# Fitting a minibinder to a bacterial WYL domain-containing protein

The chemical problem at this site is to cover nonpolar side chains while still satisfying the exposed backbone and charged groups around them. The target, a bacterial WYL domain-containing protein, presents this mixture across helices, strands and loops, and the binder has 63 residues with which to match it. All structures and binding outcomes here come from computation, not measurement.

Target sequence: MGGGGSGEERAQALVLRDVAEQGYTVHARITVDAPADEVLARINPTVGVVERVDDDHCVLVTGADSVHTIAAYIGMLGMDFHVTDPPELVAALELMAARYLRALPTHRP

Starting binder: SPAERKRLYKALNLGKILIENAKVRGEDISREEIRDGLVKEFGVTDEEFEMLYPILYERYLKQ

Folding the sequences together gives this model.
């Protein structure tokens, strides 16, 4: 029963679709205290989907192969944000914050 | 190969991102704009795009 070339390509495409979300190992939702359009203007298109919440808030839905990559995405925003999960991202942000503070002058007024 | 399959999975995800973000902005996104993004970020070939675009169209553009 040959002659299913386009049917087989369709089946392969469906398999690809079914596993598309598994391309990255870490996923996060970051609440951002800024309009979605401002976040979209700030990030590279590969970073993630920006979901509008209201005129002043949005959620960045992102994925990467490392929590450190996601933390870098957040660091590029220059906006206030809130993260509650995953725990490994929260831990990475805590370490990053401590690292940033150690990099600054000790006696800031 | 596993590396090529992973690249194509990431390219498919980028297509989704481009379409969803255009919707947030209230803008239409063209087939060529999607192609350009996939080429730029993941080096998607013409053959690969012909495989990926029907998936993106049926899932995210077809209404």
């Amino acid at each position: 029963m040959g002659g299913g070339g386009s049917g087989e390509e369709r089946a392969q495409a469906l398999v690809l679709r079914d596993v598309a979300e598994q391309g990255y190992t870490v996923h996060a939702r970051i609440t951002v205290d800024a309009p979605a359009d401002e976040v979209l203007a700030r990030i590279n298109p590969t970073v993630g989907v920006v979901e509008r919440v209201d005129d002043d808030h949005c959620v960045l839905v992102t994925g990467a192969d490392s929590v450190h990559t996601i933390a870098a995405y957040i660091g590029m925003l220059g906006m206030d944000f809130h993260v509650t999960d995953p725990p490994e991202l929260v831990a990475a942000l805590e370490l990053m914050a401590a690292r940033y503070l150690r990099a600054l002058p000790t006696h800031r007024p | 190969s596993p590396a090529e399959r992973k690249r194509l999975y990431k390219a498919l995800n980028l297509g989704k991102i481009l379409i969803e973000n255009a919707k947030v902005r209230g803008e239409d996104i063209s087939r060529e704009e999607i192609r350009d993004g996939l080429v730029k970020e993941f080096g998607v070939t013409d053959e690969e795009f012909e495989m990926l675009y029907p998936i993106l169209y049926e899932r995210y553009l077809k209404q």

At the start, the binder's first helix makes most of the contacts. Its Lys6 and Lys10 form salt bridges with target Asp65, its Ile17 lies against target Gly48 and Val49, and its Asn21 hydrogen bonds to the target backbone. Each variant carries substitutions in the binder and is compared with the working design, the best one up to that point.

## 1. I34V

Problem: True or false: I34V is predicted to cost the binder some of its binding.

Solution: False; predicted binding is retained. Neither isoleucine nor valine at this position in the second helix keeps a steady contact with the target, which may be why losing a methyl group matters little. The working design keeps Ile34.

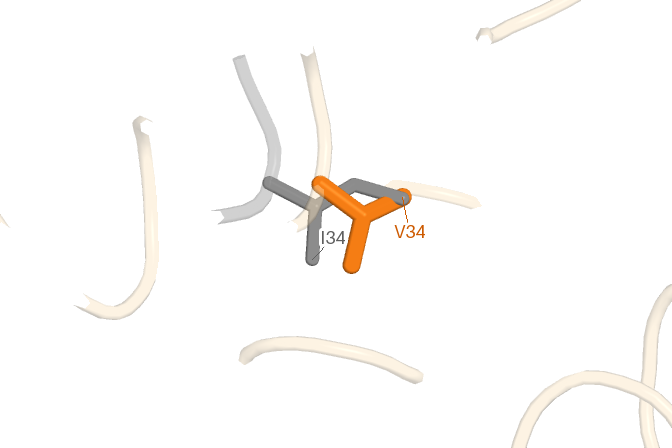
Binder substitution I34V, with the old side chain gray and the new one orange; target residues are blue in the close-ups, but none is near enough to appear here. Each close-up shows one of several predicted models, with close polar atoms joined by dashes; only those that persist from model to model count as bonds in the text.

## 2. F42H

Problem: Is F42H likely to strengthen binding?

Solution: No, it is predicted to weaken it. Phe42, in the second helix, only grazes target Tyr24, and the histidine variant cannot be placed on the target with confidence. So light a contact hardly explains the loss, though a polar ring might disturb the binder's own packing. Phe42 stays.

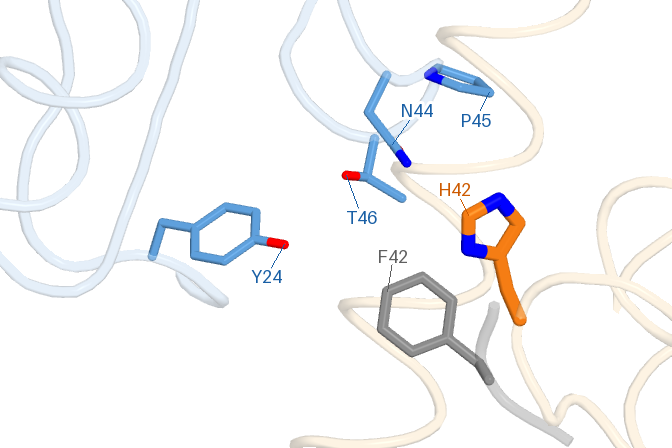
F42H laid onto the earlier design's pose, with target Tyr24, Asn44, Pro45 and Thr46.

## 3. R59E

Problem: Which direction does predicted binding move with R59E?

Solution: Nowhere; it stays about flat. Arg59, in the third helix, sits near the like charge of target Arg17, whereas glutamate rests against that arginine and forms a salt bridge. This looks favorable, but water may compete well for both charges and leave little net gain. The variant is set aside.

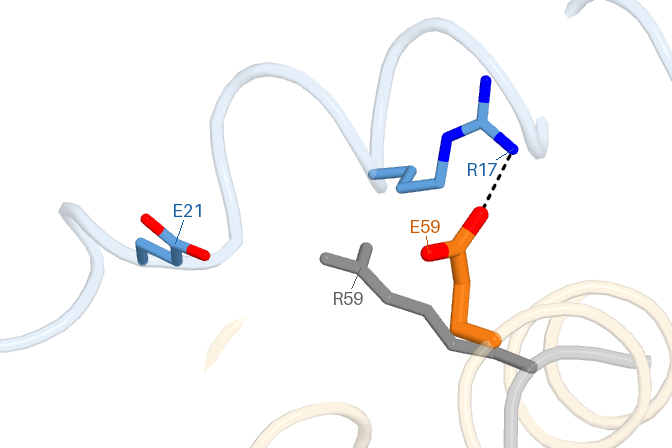
R59E with target Arg17 and Glu21.

## 4. E41K

Problem: What is the expected affinity change for the E41K variant?

Solution: A predicted decrease. Glu41, in the second helix, lies against target Thr46, while the lysine variant has no reliable bound arrangement. Reversing the charge may upset this contact or the binder's own electrostatics. Glu41 stays.

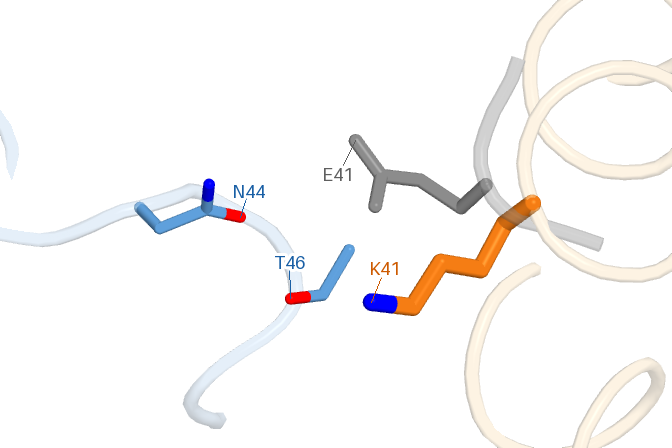
E41K with target Asn44 and Thr46.

## 5. E41D

Problem: What would you expect if E41D were modelled against the target?

Solution: Expect weaker binding, likely. Aspartate keeps the negative charge but is one methylene shorter, and again the model finds no dependable placement. Together with the lysine result, this suggests that glutamate's reach toward target Thr46 matters as well as its charge. Glu41 is kept.

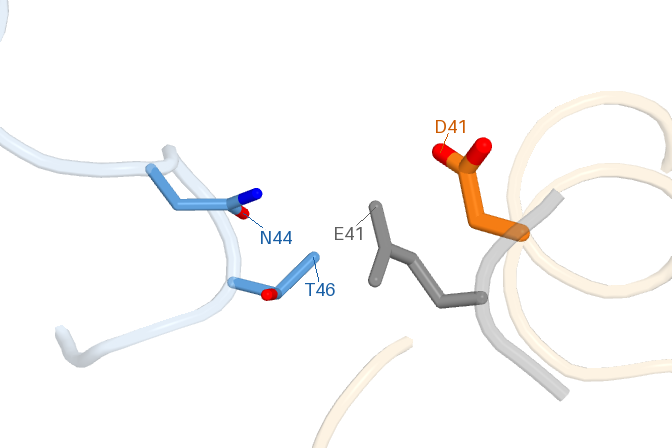
E41D with target Asn44 and Thr46.

## 6. K6E, R25N and E41I

Problem: Say we engineer K6E, R25N and E41I into the binder. Gain, loss, or no real change in predicted binding?

Solution: A large predicted loss. In the working design, Lys6 pairs with target Asp65, Arg25 leans on target Leu40, and Glu41 meets target Thr46. The variant alters all three, and its position on the target becomes uncertain. An acid near Asp65 could be repelled, and asparagine lacks arginine's long nonpolar stem, but the blame cannot be apportioned. None is carried forward.

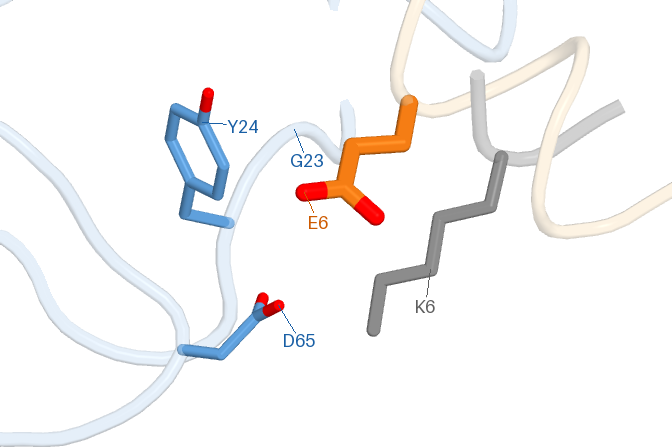
K6E with target Gly23, Tyr24 and Asp65.

## 7. R5K, N13F and R59E

Problem: True or false: combining R5K, N13F and R59E is predicted to cost the binder some of its binding.

Solution: False; it gains a great deal of predicted binding. In the first helix, Asn13 only skims target Tyr24, whereas Phe13 settles against both Tyr24 and Thr62. Lys5 brushes target Gln22, where Arg5 has no steady partner. Glu59 makes no lasting contact this time, and binder Leu14 loses its contact with target Pro45.

An aromatic ring covering that tyrosine and threonine is a plausible source of the gain, especially as R59E alone is neutral, but no variant isolates N13F. All three substitutions enter the working design.

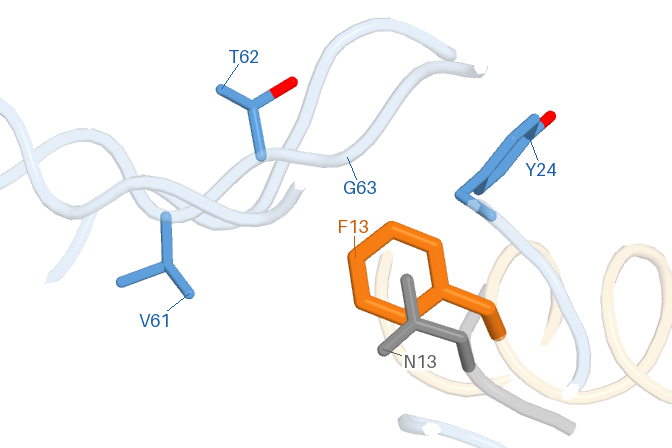
N13F with target Tyr24, Val61, Thr62 and Gly63.

## 8. V24L

Problem: Is V24L likely to strengthen binding?

Solution: Yes, the model predicts so. Val24, late in the first helix, now rests on target Leu40, while leucine reaches target Ala36 and Val50. Binder Leu12 also gains a contact with target Leu16. The longer side chain probably fills this nonpolar patch between helix and strand more fully, and leucine generally suits a helix better than valine. Leu24 joins the working design.

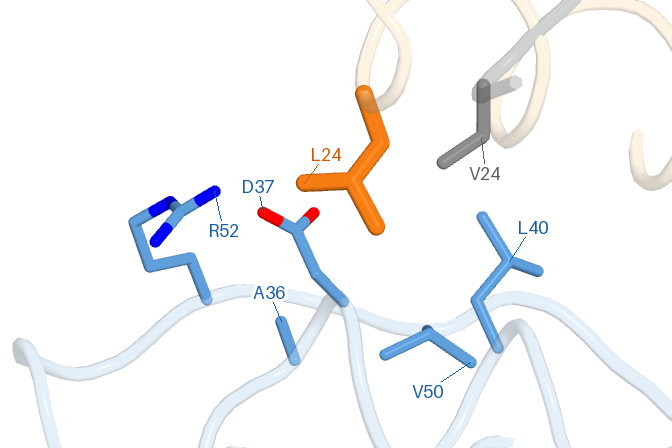
V24L with target Ala36, Asp37, Leu40, Val50 and Arg52.

## 9. K6P, N21G and R25K

Problem: Which direction does predicted binding move with K6P, N21G and R25K together?

Solution: Sharply downward. In the working design, Lys6 now only grazes target Gly23 and Thr25. Asn21 and Arg25 both touch target Leu40, and Asn21 hydrogen bonds to the backbone of target Gly48 and Val50. The variant has no trustworthy bound structure. Glycine cannot supply those side-chain hydrogen bonds, and both glycine and proline can destabilize a helix, so several causes are possible. All three are dropped.

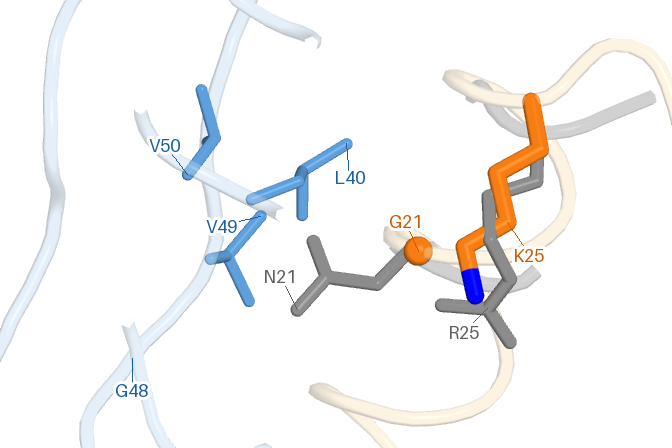
N21G and R25K with target Leu40, Gly48, Val49 and Val50.

## 10. K6R

Problem: What is the expected affinity change for the K6R variant?

Solution: None to speak of. Arginine lies more fully against target Gly23, replacing lysine's glancing contacts with Gly23 and Thr25. The charge is unchanged, and the added packing is apparently too minor to matter. Lys6 stays.

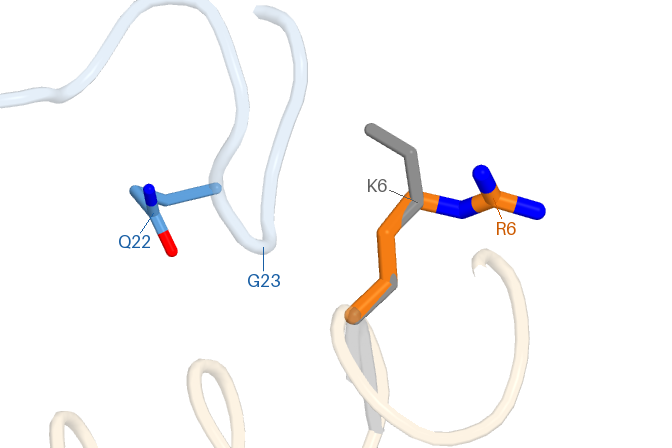
K6R with target Gln22 and Gly23, the old binder laid onto the new pose.

## 11. E20K

Problem: What would you expect if E20K were modelled against the target?

Solution: Expect stronger binding, probably. Both glutamate and lysine at this first-helix position lie on target Val49. Elsewhere, binder Lys16 leaves Val49 and binder Ile55 leaves target Arg17, so the contacts do not explain the gain. A positive charge may simply suit a target rich in acidic residues. Lys20 is carried forward.

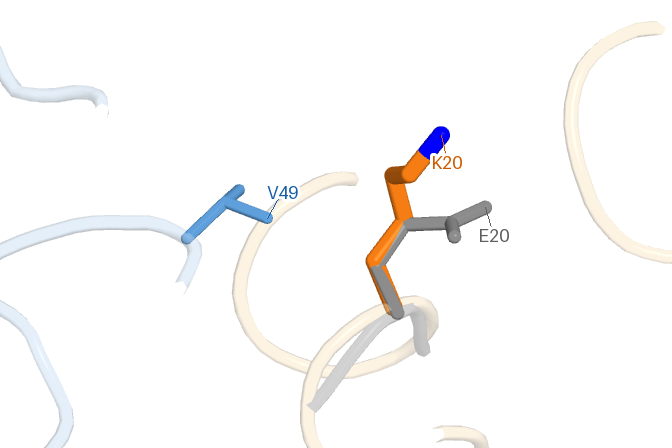
E20K with target Val49.

## 12. E32Q and E59L

Problem: Say we engineer E32Q and E59L into the binder. Gain, loss, or no real change in predicted binding?

Solution: A predicted gain. Neither position 32 in the second helix nor position 59 in the third holds a steady target contact, before or after, and binder Tyr9 loses its contact with target Leu16. The contacts offer no explanation, though removing two negative charges could help at a distance. Both substitutions enter the working design, with their separate effects unknown.

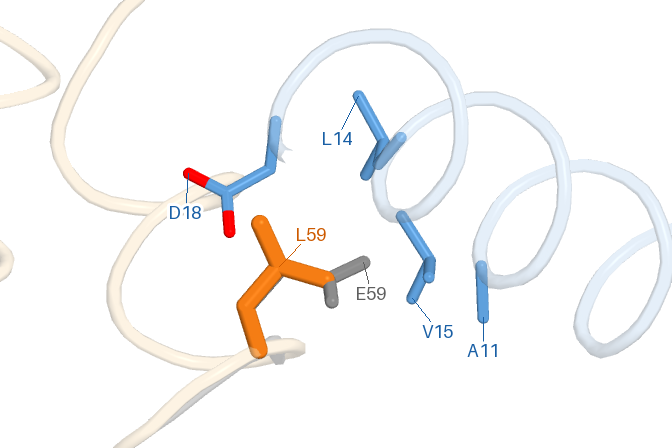
E59L with target Ala11, Leu14, Val15 and Asp18, the old binder laid onto the new pose.

## 13. L24M

Problem: True or false: L24M is predicted to cost the binder some of its binding.

Solution: False; predicted binding is about the same. Leu24 now sits on target Leu40 and Val50, while methionine sits on Ala36 and Leu40. Both side chains are nonpolar and have good reach, so they seem to cover the patch about equally well. The working design keeps Leu24.

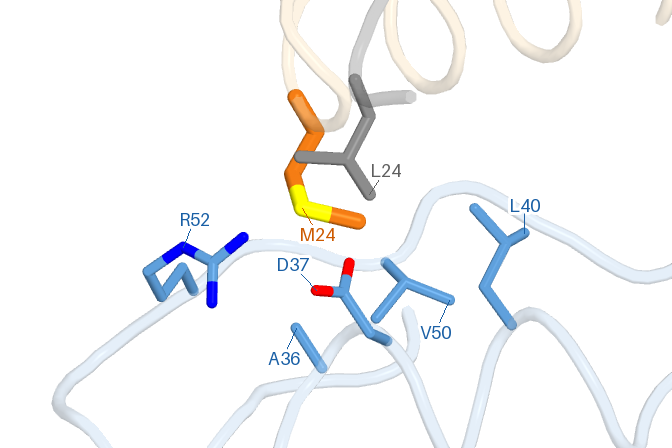
L24M with target Ala36, Asp37, Leu40, Val50 and Arg52.

## 14. I17V and L59F

Problem: Are I17V and L59F together likely to strengthen binding?

Solution: No, the pair is predicted to weaken it. Val17 keeps isoleucine's contacts with target Gly48 and Val49 and adds Thr46. Phe59 reaches target Ala13, Leu14 and Arg17, where leucine has no steady partner. Touching more residues need not mean fitting better: valine may fill its space less well, or phenylalanine may shift the binder. The cause is unresolved, and neither is kept.

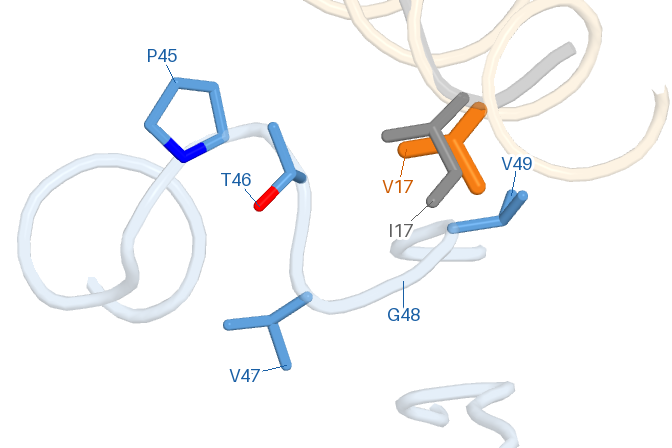
I17V with target Pro45, Thr46, Val47, Gly48 and Val49.

## 15. K10F

Problem: Which direction does predicted binding move with K10F?

Solution: Steeply downward. Lys10, in the first helix, lies along target Gly23 and Tyr24 and forms a salt bridge with Asp65. With phenylalanine, the model cannot settle on a bound arrangement. The position probably needs both a slender stem and a charged tip, and a rigid, neutral ring offers neither. Lys10 stays.

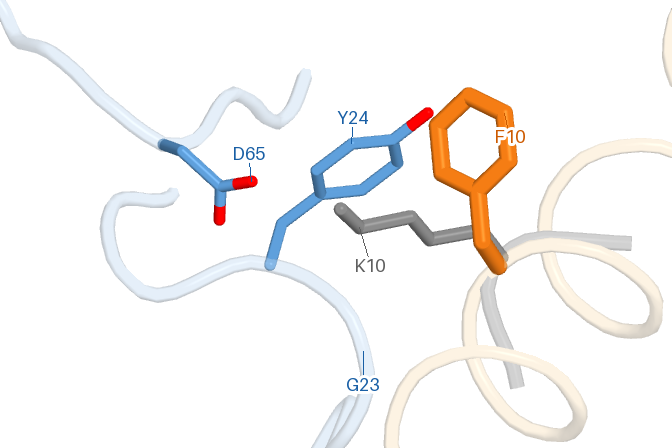
K10F laid onto the earlier design's pose, with target Gly23, Tyr24 and Asp65.

## 16. L24I

Problem: What is the expected affinity change for the L24I variant?

Solution: A predicted decrease. Leucine sits firmly on target Leu40 and Val50, whereas isoleucine only skims Leu40, Val49, Val50 and Glu51. Binder Ile17 gains a contact with target Thr46, evidently without making up the difference. Valine and isoleucine both branch next to the backbone and both trail leucine, while methionine matches it, which suggests that shape matters here. Leu24 stays.

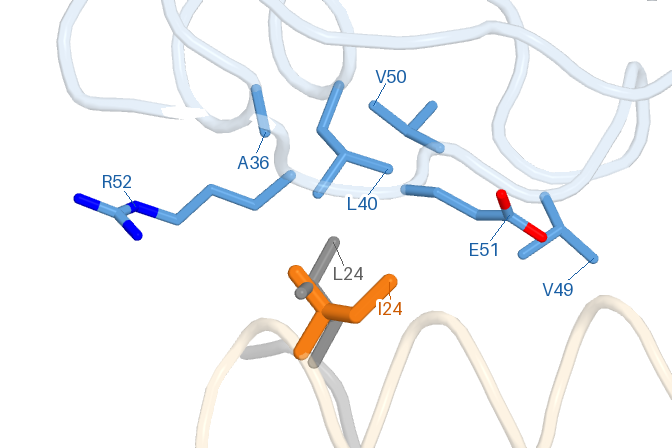
L24I with target Ala36, Leu40, Val49, Val50, Glu51 and Arg52.

## What this target wants from a binder

The best design overall is variant 12, which differs from the start by R5K, N13F, E20K, V24L, E32Q and R59L. It is predicted to bind far better than the starting binder, and its interface is modelled with confidence.

Final binder: SPAEKKRLYKALFLGKILIKNAKLRGEDISRQEIRDGLVKEFGVTDEEFEMLYPILYELYLKQ

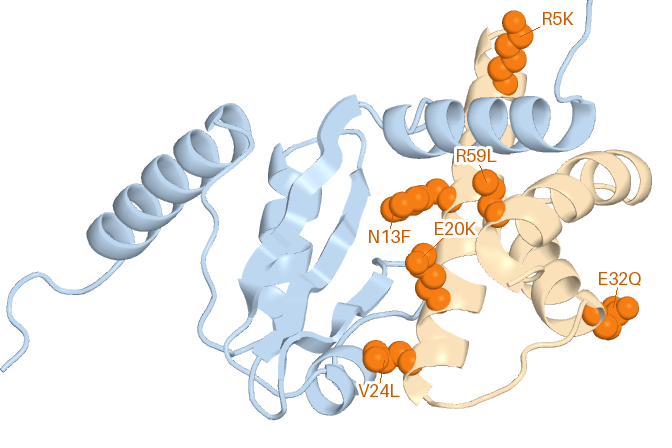
The whole final complex, with the target pale blue, the binder pale orange and side chains that differ from the start shown as orange spheres.

The predictions favor an interface carried by the binder's first helix. Near its start, they favor lysine at position 10 to pair with target Asp65, and a design with an aromatic ring at 13 against target Tyr24 and Thr62. Binder Tyr9 covers target Gln22 and Gly23, Leu14 meets target Thr46, and Lys16 pairs with target Glu21, though none of these three is varied.

Farther along, the favored design has nonpolar Ile17 on target Gly48 and Val49, Asn21 hydrogen bonding to the target backbone, and Arg25 on target Leu40; these are changed only in combination. Single substitutions support lysine over glutamate at 20, leucine or methionine on the nonpolar patch at 24, and keeping Glu41 and Phe42 in the second helix.

The predictions argue against phenylalanine at 10, valine or isoleucine at 24, lysine or aspartate at 41, and histidine at 42. Glycine and proline in the first helix also look risky, though they are tried only together. Shedding negative charge at 32 and 59 accompanies a predicted gain, while a new salt bridge or extra contacts at 59 are no guarantee of one.